Side-chain changes in a minibinder against a TetR family regulator

The binder covers a largely helical surface of a TetR family transcriptional regulator from Actinomycetes, where nonpolar side chains lie among charged residues and short loops. It has 63 residues in two helices, the first of which supplies most of the interface. All structures and outcomes are computed, not measured, with each effect judged by comparing predicted interfaces. Every mutant is made from the template, the best design up to that point, and compared with it.

Target sequence: MGIFLERGFSETSMEDLARAAGTHKSNFYHHFPGGKPELLRRGLARGLDALDAVFEEEPATRGPAAERLRYILRRAVEVEFDLLPEVALLLRLRGNSEIELHALERRRELTRRLTDVVVAAMNEGGIRSDLDPHLVARLLLGVETSMTEWLRRDGPADARSIADAMLTLAFDGLNP

Starting binder sequence: SSREFGRATRTLVFLELFLEFLEESSSGGSPESERAIARARRAVAEARERFDVAREAYLRARQ

This is the structural model for those sequences.
Amino acid sequence: MGIFLERGFSETSMEDLARAAGTHKSNFYHHFPGGKPELLRRGLARGLDALDAVFEEEPATRGPAAERLRYILRRAVEVEFDLLPEVALLLRLRGNSEIELHALERRRELTRRLTDVVVAAMNEGGIRSDLDPHLVARLLLGVETSMTEWLRRDGPADARSIADAMLTLAFDGLNP
Amino acid sequence: SSREFGRATRTLVFLELFLEFLEESSSGGSPESERAIARARRAVAEARERFDVAREAYLRARQ
């Protein structure tokens, strides 16, 4: 009894996927020979690639660093709304495999990229420079990622209005 | 519950990957190919609904 319930959770992942897709489990493995680990790797990559791409968008690469920071934070909110399942998947990782450890390393790299923009904004005088830039970056990310815990797609606020409120709150506190 | 939200999340993400694969590998628009894509699209839609429901339940439980 208890063993089947626990294994049912594990089997439910792959067998449920094949059944839902109207195909056989062997056909699913034919297309994804790495199985659930390969699907996890690809799913995590979708979220991470979208977040990485924000830093490559033109408004994130030009002009005053404080304006680039504002842009990056707004876009991260929009990515989170658009790819909420993928971001939720990323934030729920435990590091139980090489795939998860690699994704967590990519997440840390995103934090470093954000920190670099914060440092640049401080050096340019666009935001106050009396705070630890690593702490600032982590707090901004903490606000961003907390939205998976309370944000409702059917609520009264949309991605843009939430991003505007967060930026107003954060940048009033960060102004020189 | 937390477990239901986690399961619904993985299911949706993985089914979306499967649908994407089917759409990318469909070169001729054969009837078999189109039926497989239609089934996968329905599966994704159902998984998205289950994700939304599971997330709502999870968020309410944390109130």
């Amino acid at each position: 009894m208890g063993i089947f319930l626990e294994r049912g959770f594990s089997e439910t992942s792959m067998e449920d996927l094949a059944r839902a897709a109207g195909t056989h489990k062997s056909n699913f493995y034919h297309h994804f020979p790495g199985g659930k680990p390969e699907l996890l790797r690809r799913g995590l990559a979708r979220g991470l690639d979208a977040l990485d791409a924000v830093f490559e968008e033109e408004p994130a690469t030009r002009g005053p660093a404080a304006e680039r920071l504002r842009y990056i934070l707004r876009r991260a909110v929009e990515v989170e709304f658009d790819l909420l399942p993928e971001v939720a998947l990323l934030l729920r990782l435990r590091g139980n495999s090489e795939i998860e450890l690699h994704a967590l390393e990519r997440r840390r790299e995103l934090t470093r990229r954000l920190t670099d923009v914060v440092v640049a904004a401080m050096n340019e005088g666009g935001i106050r420079s009396d705070l630890d830039p690593h702490l600032v970056a982590r707090l901004l990310l903490g606000v961003e990622t907390s939205m998976t815990e309370w944000l409702r797609r059917d609520g009264p606020a949309d991605a843009r209005s939430i991003a505007d409120a967060m930026l107003t709150l954060a940048f009033d506190g960060l102004n020189p | 519950s937390s477990r239901e939200f986690g399961r619904a999340t993985r299911t949706l993400v993985f089914l979306e990957l499967f649908l994407e694969f089917l759409e990318e590998s469909s070169s001729g628009g054969s009837p078999e190919s189109e039926r497989a894509i239609a089934r996968a699209r329905r599966a994704v839609a159902e998984a998205r609904e289950r994700f939304d429901v599971a997330r709502e339940a999870y968020l309410r439980a944390r109130q």

Mutant 1. The first change is serine 25 to glutamate, on the binder's first helix, where the serine makes no consistent contact with the target. Predicted binding is about the same, and the template stands. The glutamate only grazes the target's His31, suggesting a position at the margin of the interface.

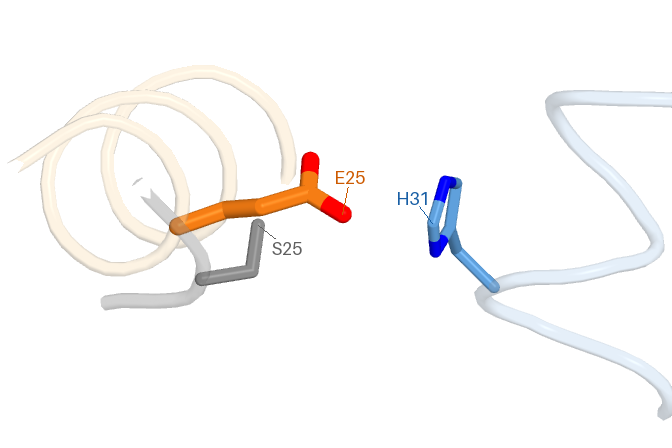
Serine 25 to glutamate beside target His31, with the old side chain gray, the new one orange and target residues blue. In every panel, a dashed line is a polar contact in that particular model; the discussion ignores those that don't recur across predictions.

Mutant 2. The change is valine 13 to phenylalanine, in the middle of the first helix, where the valine rests against the target's Gly43, Pro85, Glu86 and Leu89. The calculation strongly disfavors it, and the valine stays. The mutant cannot be placed on the target with confidence. A space that suits a compact, branched side chain probably has no room for an aromatic ring.

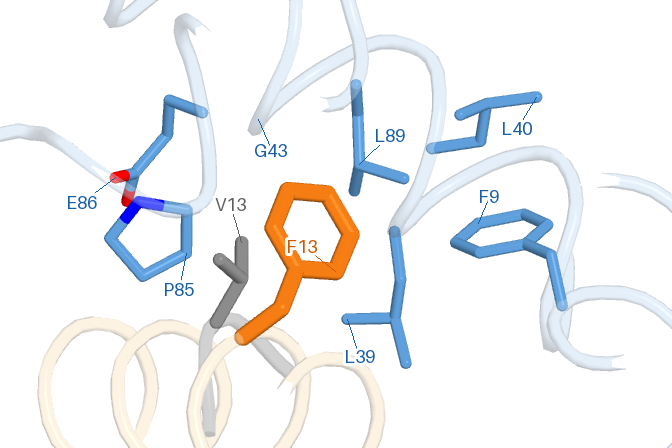
Valine 13 to phenylalanine, with target Gly43, Pro85, Glu86 and Leu89.

Mutant 3. On the second helix, arginine 60 to glutamate reverses a positive charge lying near the target's Arg152. The mutant is predicted to bind about as well as the template and is set aside. Glu60 finds no stable partner, and the like-charge pairing it removes apparently costs little.

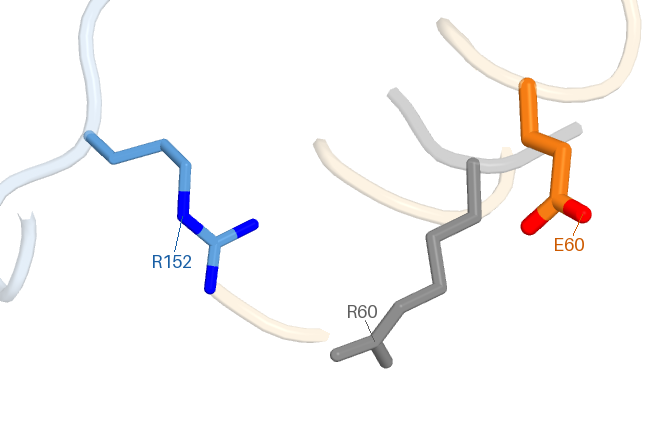
Arginine 60 to glutamate, near target Arg152.

Mutant 4. Arginine 3 to histidine alters a residue near the binder's N terminus that brushes the target's Phe9. The calculation favors neither version, so arginine remains. The histidine lies more fully against Phe9, but this loop contact seems to add little.

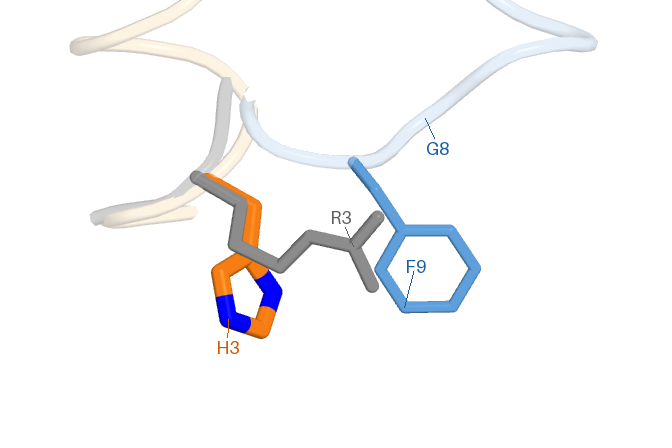
Arginine 3 to histidine, with target Gly8 and Phe9.

Mutant 5. The change is glutamate 16 to lysine, on the first helix. The glutamate forms a salt bridge with the target's Arg46 while sitting close to the like-charged Glu86. Predicted binding is stronger, and this mutant becomes the template. Lys16 bridges to Glu86 and now has Arg46 as a like-charged neighbor, but the binder's Glu20, one turn along, takes over the bridge to Arg46. The gain probably arises because both target charges now have a partner.

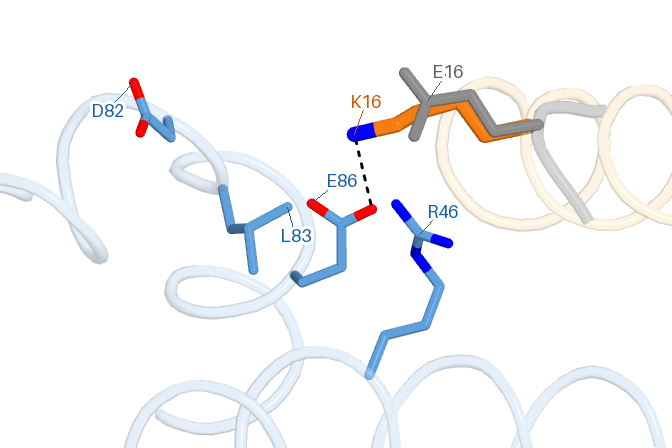
Glutamate 16 to lysine, with target Arg46 and Glu86.

Mutant 6. Phenylalanine 21 to alanine removes a ring that leans on the target's His31 from late in the first helix. The calculation favors the change, which joins Lys16 in the template. The alanine touches His31 and Phe32, while the binder's Leu17 gains contact with Phe32 and its Leu22 with His31. The smaller side chain likely lets the helix settle closer to this aromatic patch.

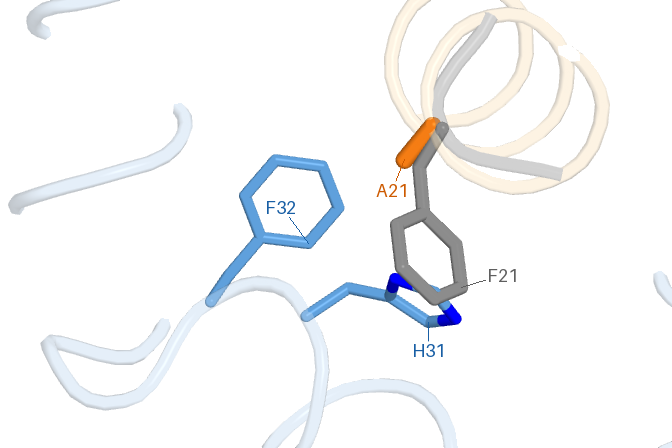
Phenylalanine 21 to alanine, with target His31 and Phe32.

Mutant 7. Phenylalanine 14 to tyrosine adds a hydroxyl to a first-helix ring nestled among the target's Leu17, Leu39 and Leu40. Predicted binding is essentially unchanged, and phenylalanine is retained. The tyrosine meets the same leucines, which probably explains the tolerance, although the binder's Leu22 loses contact with target His31.

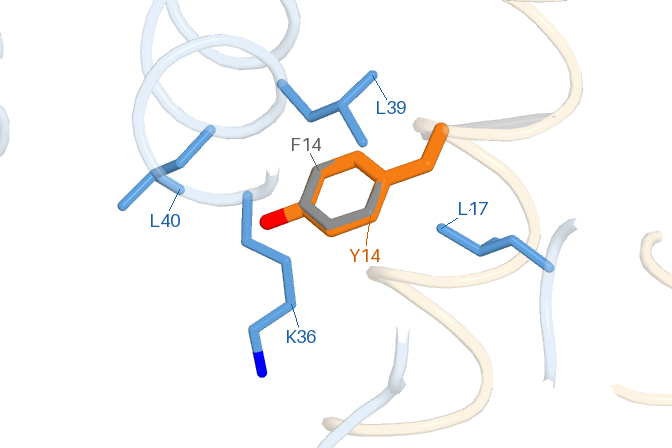
Phenylalanine 14 to tyrosine, among target Leu17, Leu39 and Leu40.

Mutant 8. The change is arginine 3 to tyrosine. In the current template, the arginine lies against the target's Phe9. The calculation is indifferent, leaving the template as it is. The tyrosine contacts target Glu11 instead, apparently an even trade along the same loop.

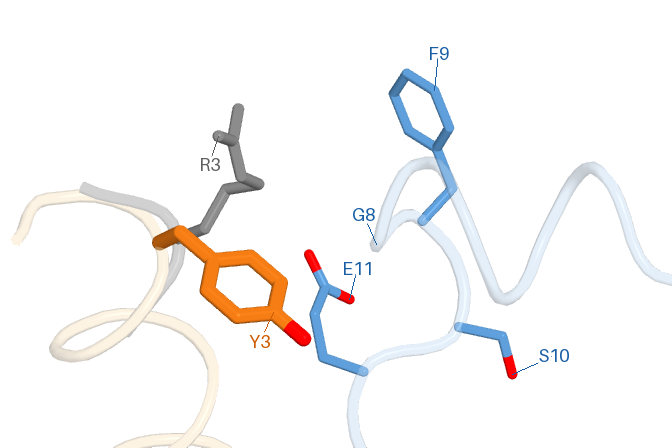
Arginine 3 to tyrosine, with target Phe9 and Glu11.

Mutant 9. Phenylalanine 18 to methionine replaces a first-helix ring surrounded by the target's Ala21, Thr23, Asn27, Phe28, His31 and Phe32. The mutant is predicted to bind comparably and is not adopted. Methionine gives up Ala21 and Thr23 but keeps the rest. Elsewhere, the binder's Arg7 hydrogen-bonds to the backbone of target Phe9, and its Arg39 rests on target Gly22. A flexible nonpolar chain seems able to stand in for the ring.

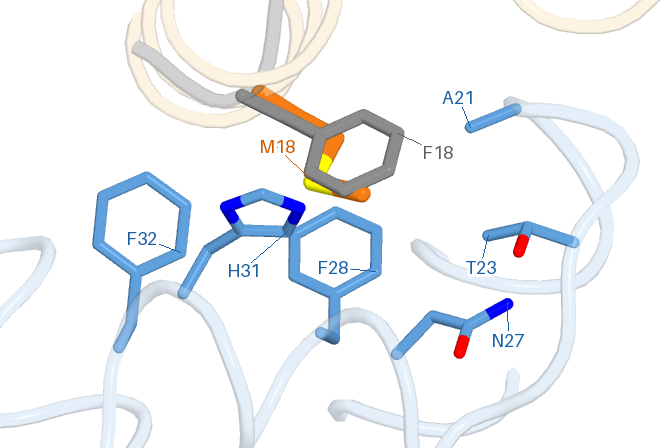
Phenylalanine 18 to methionine, with target Asn27, Phe28, His31 and Phe32.

Mutant 10. Arginine 10 to phenylalanine alters a first-helix residue in light contact with the target's Ser10, Glu11, Thr12 and Leu89. Predicted binding holds level, so the arginine stays. The ring lies against target Leu5, Gly8, Phe9, Thr12 and Leu89, and the binder's Phe5 and Arg3 move against target Phe4 and Arg7, respectively, the latter a like-charge pairing. Binder Ser2 and Phe5 lose their hold on target Arg92, so gains and losses may cancel.

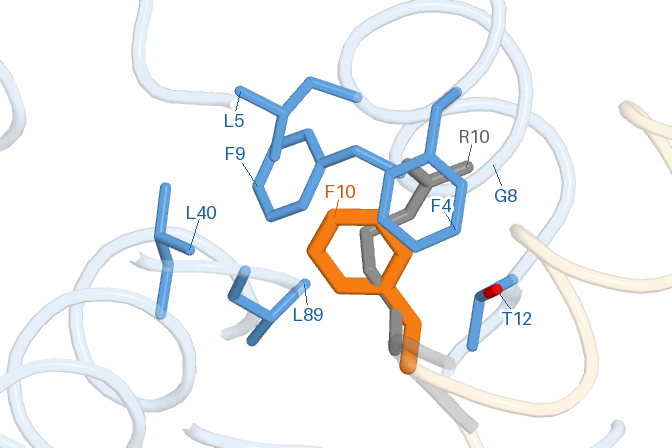
Arginine 10 to phenylalanine, with target Leu5, Phe9, Thr12 and Leu89.

Mutant 11. Glutamate 56 to aspartate shortens a second-helix side chain that just reaches the target's Arg152. The calculation shows no preference, and glutamate is kept. Asp56 forms a salt bridge with Arg152, perhaps offset by the loss of a hydrogen bond between binder Thr11 and target Thr12.

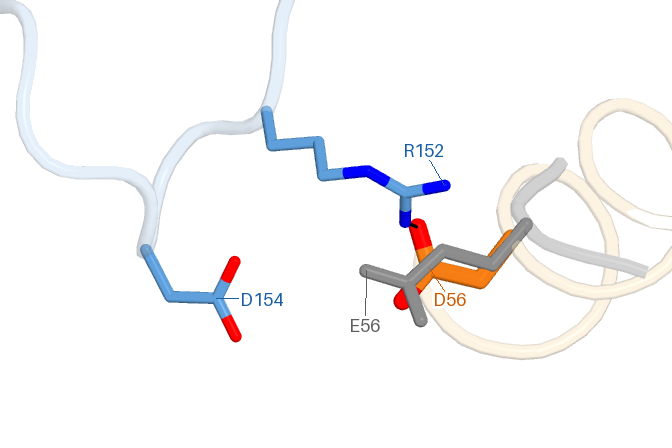
Glutamate 56 to aspartate, with target Arg152 and Asp154.

Mutant 12. The change is arginine 7 to glutamate, early in the first helix, where the arginine skims the target's Ser10, Glu11 and Thr12. Predicted binding is similar, and the template is unaltered. Glu7 merely brushes target Phe9, so neither charge appears to engage the loop firmly.

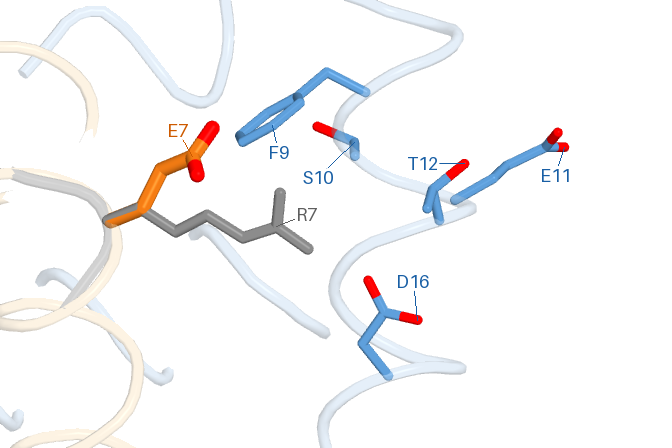
Arginine 7 to glutamate, beside target Phe9, Ser10, Glu11 and Thr12.

Mutant 13. Phenylalanine 14 to proline replaces the ring held by the target's Leu17, Leu39 and Leu40. This mutant is predicted to bind worse and is dropped. Proline still touches Leu17 and Leu39 but misses Leu40. The binder's Leu15 shifts from target Leu17 to target Ala21, and the binder's Ala21 leaves target Phe32. Unlike tyrosine, proline probably underfills the site and distorts the helix, since it cannot donate a backbone hydrogen bond.

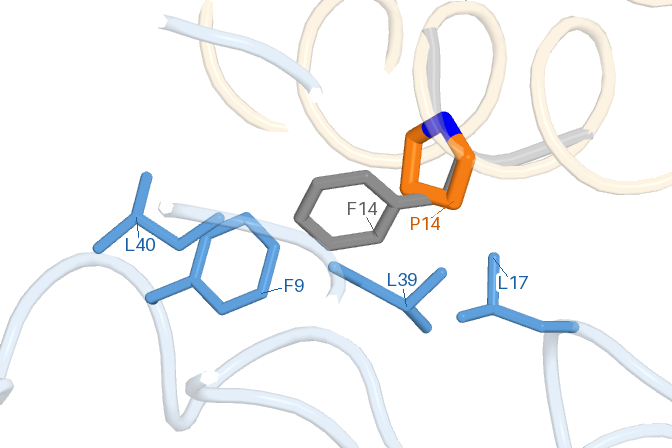
Phenylalanine 14 to proline, among target Leu17, Leu39 and Leu40.

Mutant 14. On the second helix, arginine 48 to methionine removes a charge in marginal contact with the target's Pro85. The calculation neither favors nor disfavors it, and arginine remains. The methionine lies along target Arg153, a loop contact that seems too peripheral to matter.

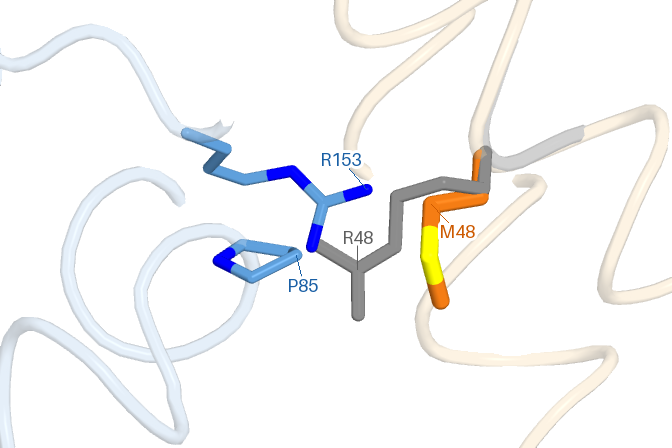
Arginine 48 to methionine, with target Pro85 and Arg153.

Mutant 15. Arginine 3 to glutamine puts a neutral polar side chain where the arginine meets the target's Phe9. Predicted binding does not shift appreciably, and the change is not kept. Glutamine preserves the contact, which suggests that no charge is needed for it.

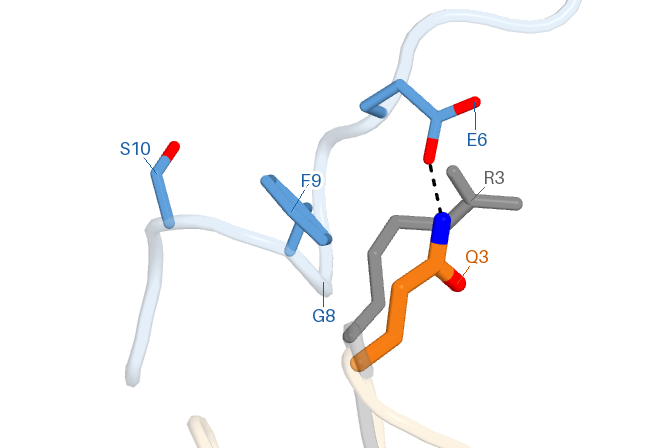
Arginine 3 to glutamine, with target Phe9 and Ser10.

Mutant 16. Arginine 3 to lysine retains the positive charge of the residue lying against target Phe9. The mutant is predicted to bind much like the template, which stands. Lysine leaves Phe9 and only grazes target Ser10, implying that the Phe9 contact itself is dispensable.

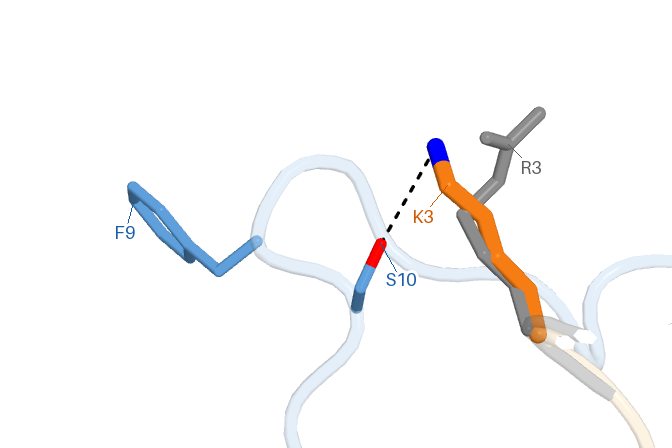
Arginine 3 to lysine, with target Phe9 and Ser10.

Mutant 17. The change is arginine 39 to valine, on the second helix, where the arginine hydrogen-bonds to the backbone of the target's Gly22. Predicted binding is about equal, and arginine is retained. Valine cannot make that bond and sits at the fringe of target Ala21 and Gly22. The bond may be too exposed to water to contribute much.

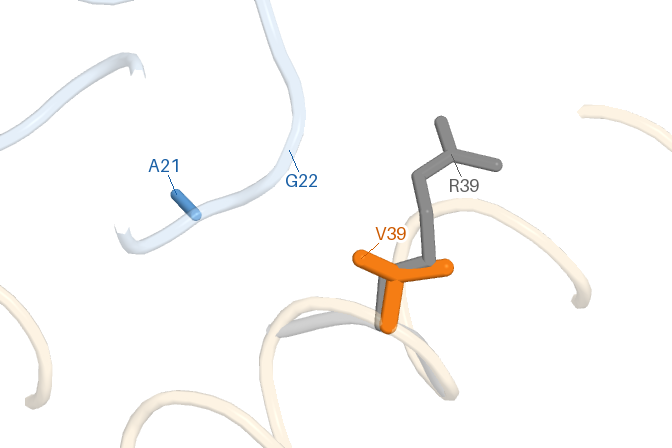
Arginine 39 to valine, with target Ala21 and Gly22.

Mutant 18. Valine 13 to aspartate introduces a charge at the position enclosed by the target's Gly43, Pro85, Glu86 and Leu89. Predicted binding is far weaker, and the mutant is discarded. The binder adopts a different pose, with Asp13 touching Pro85 and forming a salt bridge with target Arg152. Burying a carboxylate in the original, largely nonpolar site beside Glu86 is probably too costly.

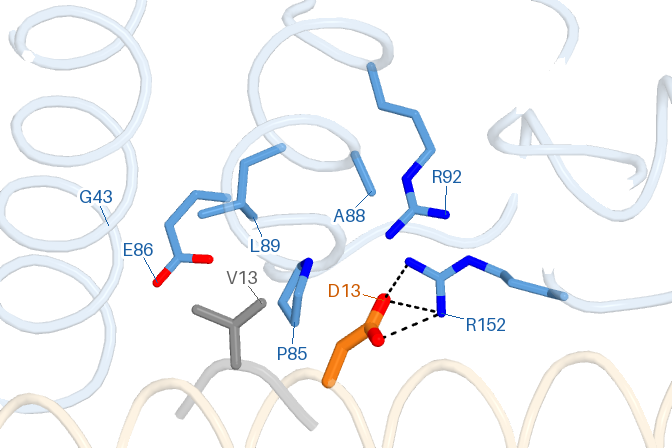
Valine 13 to aspartate, with target Pro85, Glu86, Leu89 and Arg152.

The best design is mutant 6, which carries glutamate 16 to lysine and phenylalanine 21 to alanine. It is predicted to bind far better than the starting design, with a confidently modelled interface.

Final binder sequence: SSREFGRATRTLVFLKLFLEALEESSSGGSPESERAIARARRAVAEARERFDVAREAYLRARQ

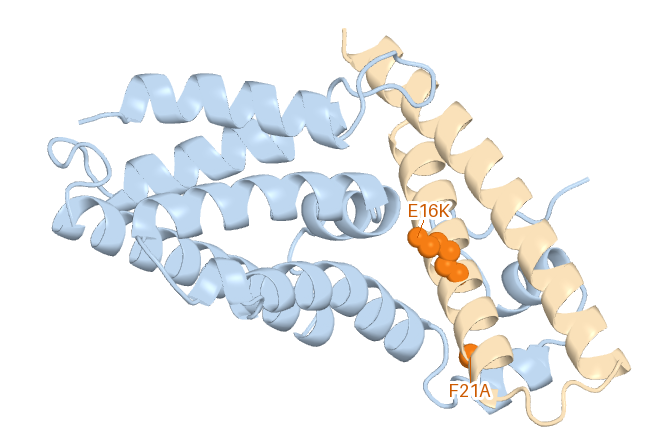
The final complex, with the target pale blue, the binder pale orange and the changed side chains, Lys16 and Ala21, as orange spheres.

Against this target, the predictions favor a first helix with closely fitted nonpolar side chains. Binder position 13 suits compact valine, position 14 an aromatic ring against the target's leucines, and position 18 phenylalanine or methionine. Small alanine is preferred at position 21, facing target His31 and Phe32. Lysine at position 16, together with Glu20, complements target Glu86 and Arg46. The binder's Leu17, Phe51, Arg55 and Arg62 also make contacts, but their importance is untested. Binder positions 3, 7, 10, 25, 39, 48, 56 and 60 tolerate the changes tried without predicted gain, even where a new contact forms. The predictions argue against a bulky ring or a negative charge at position 13, proline at position 14, and a large aromatic side chain at position 21.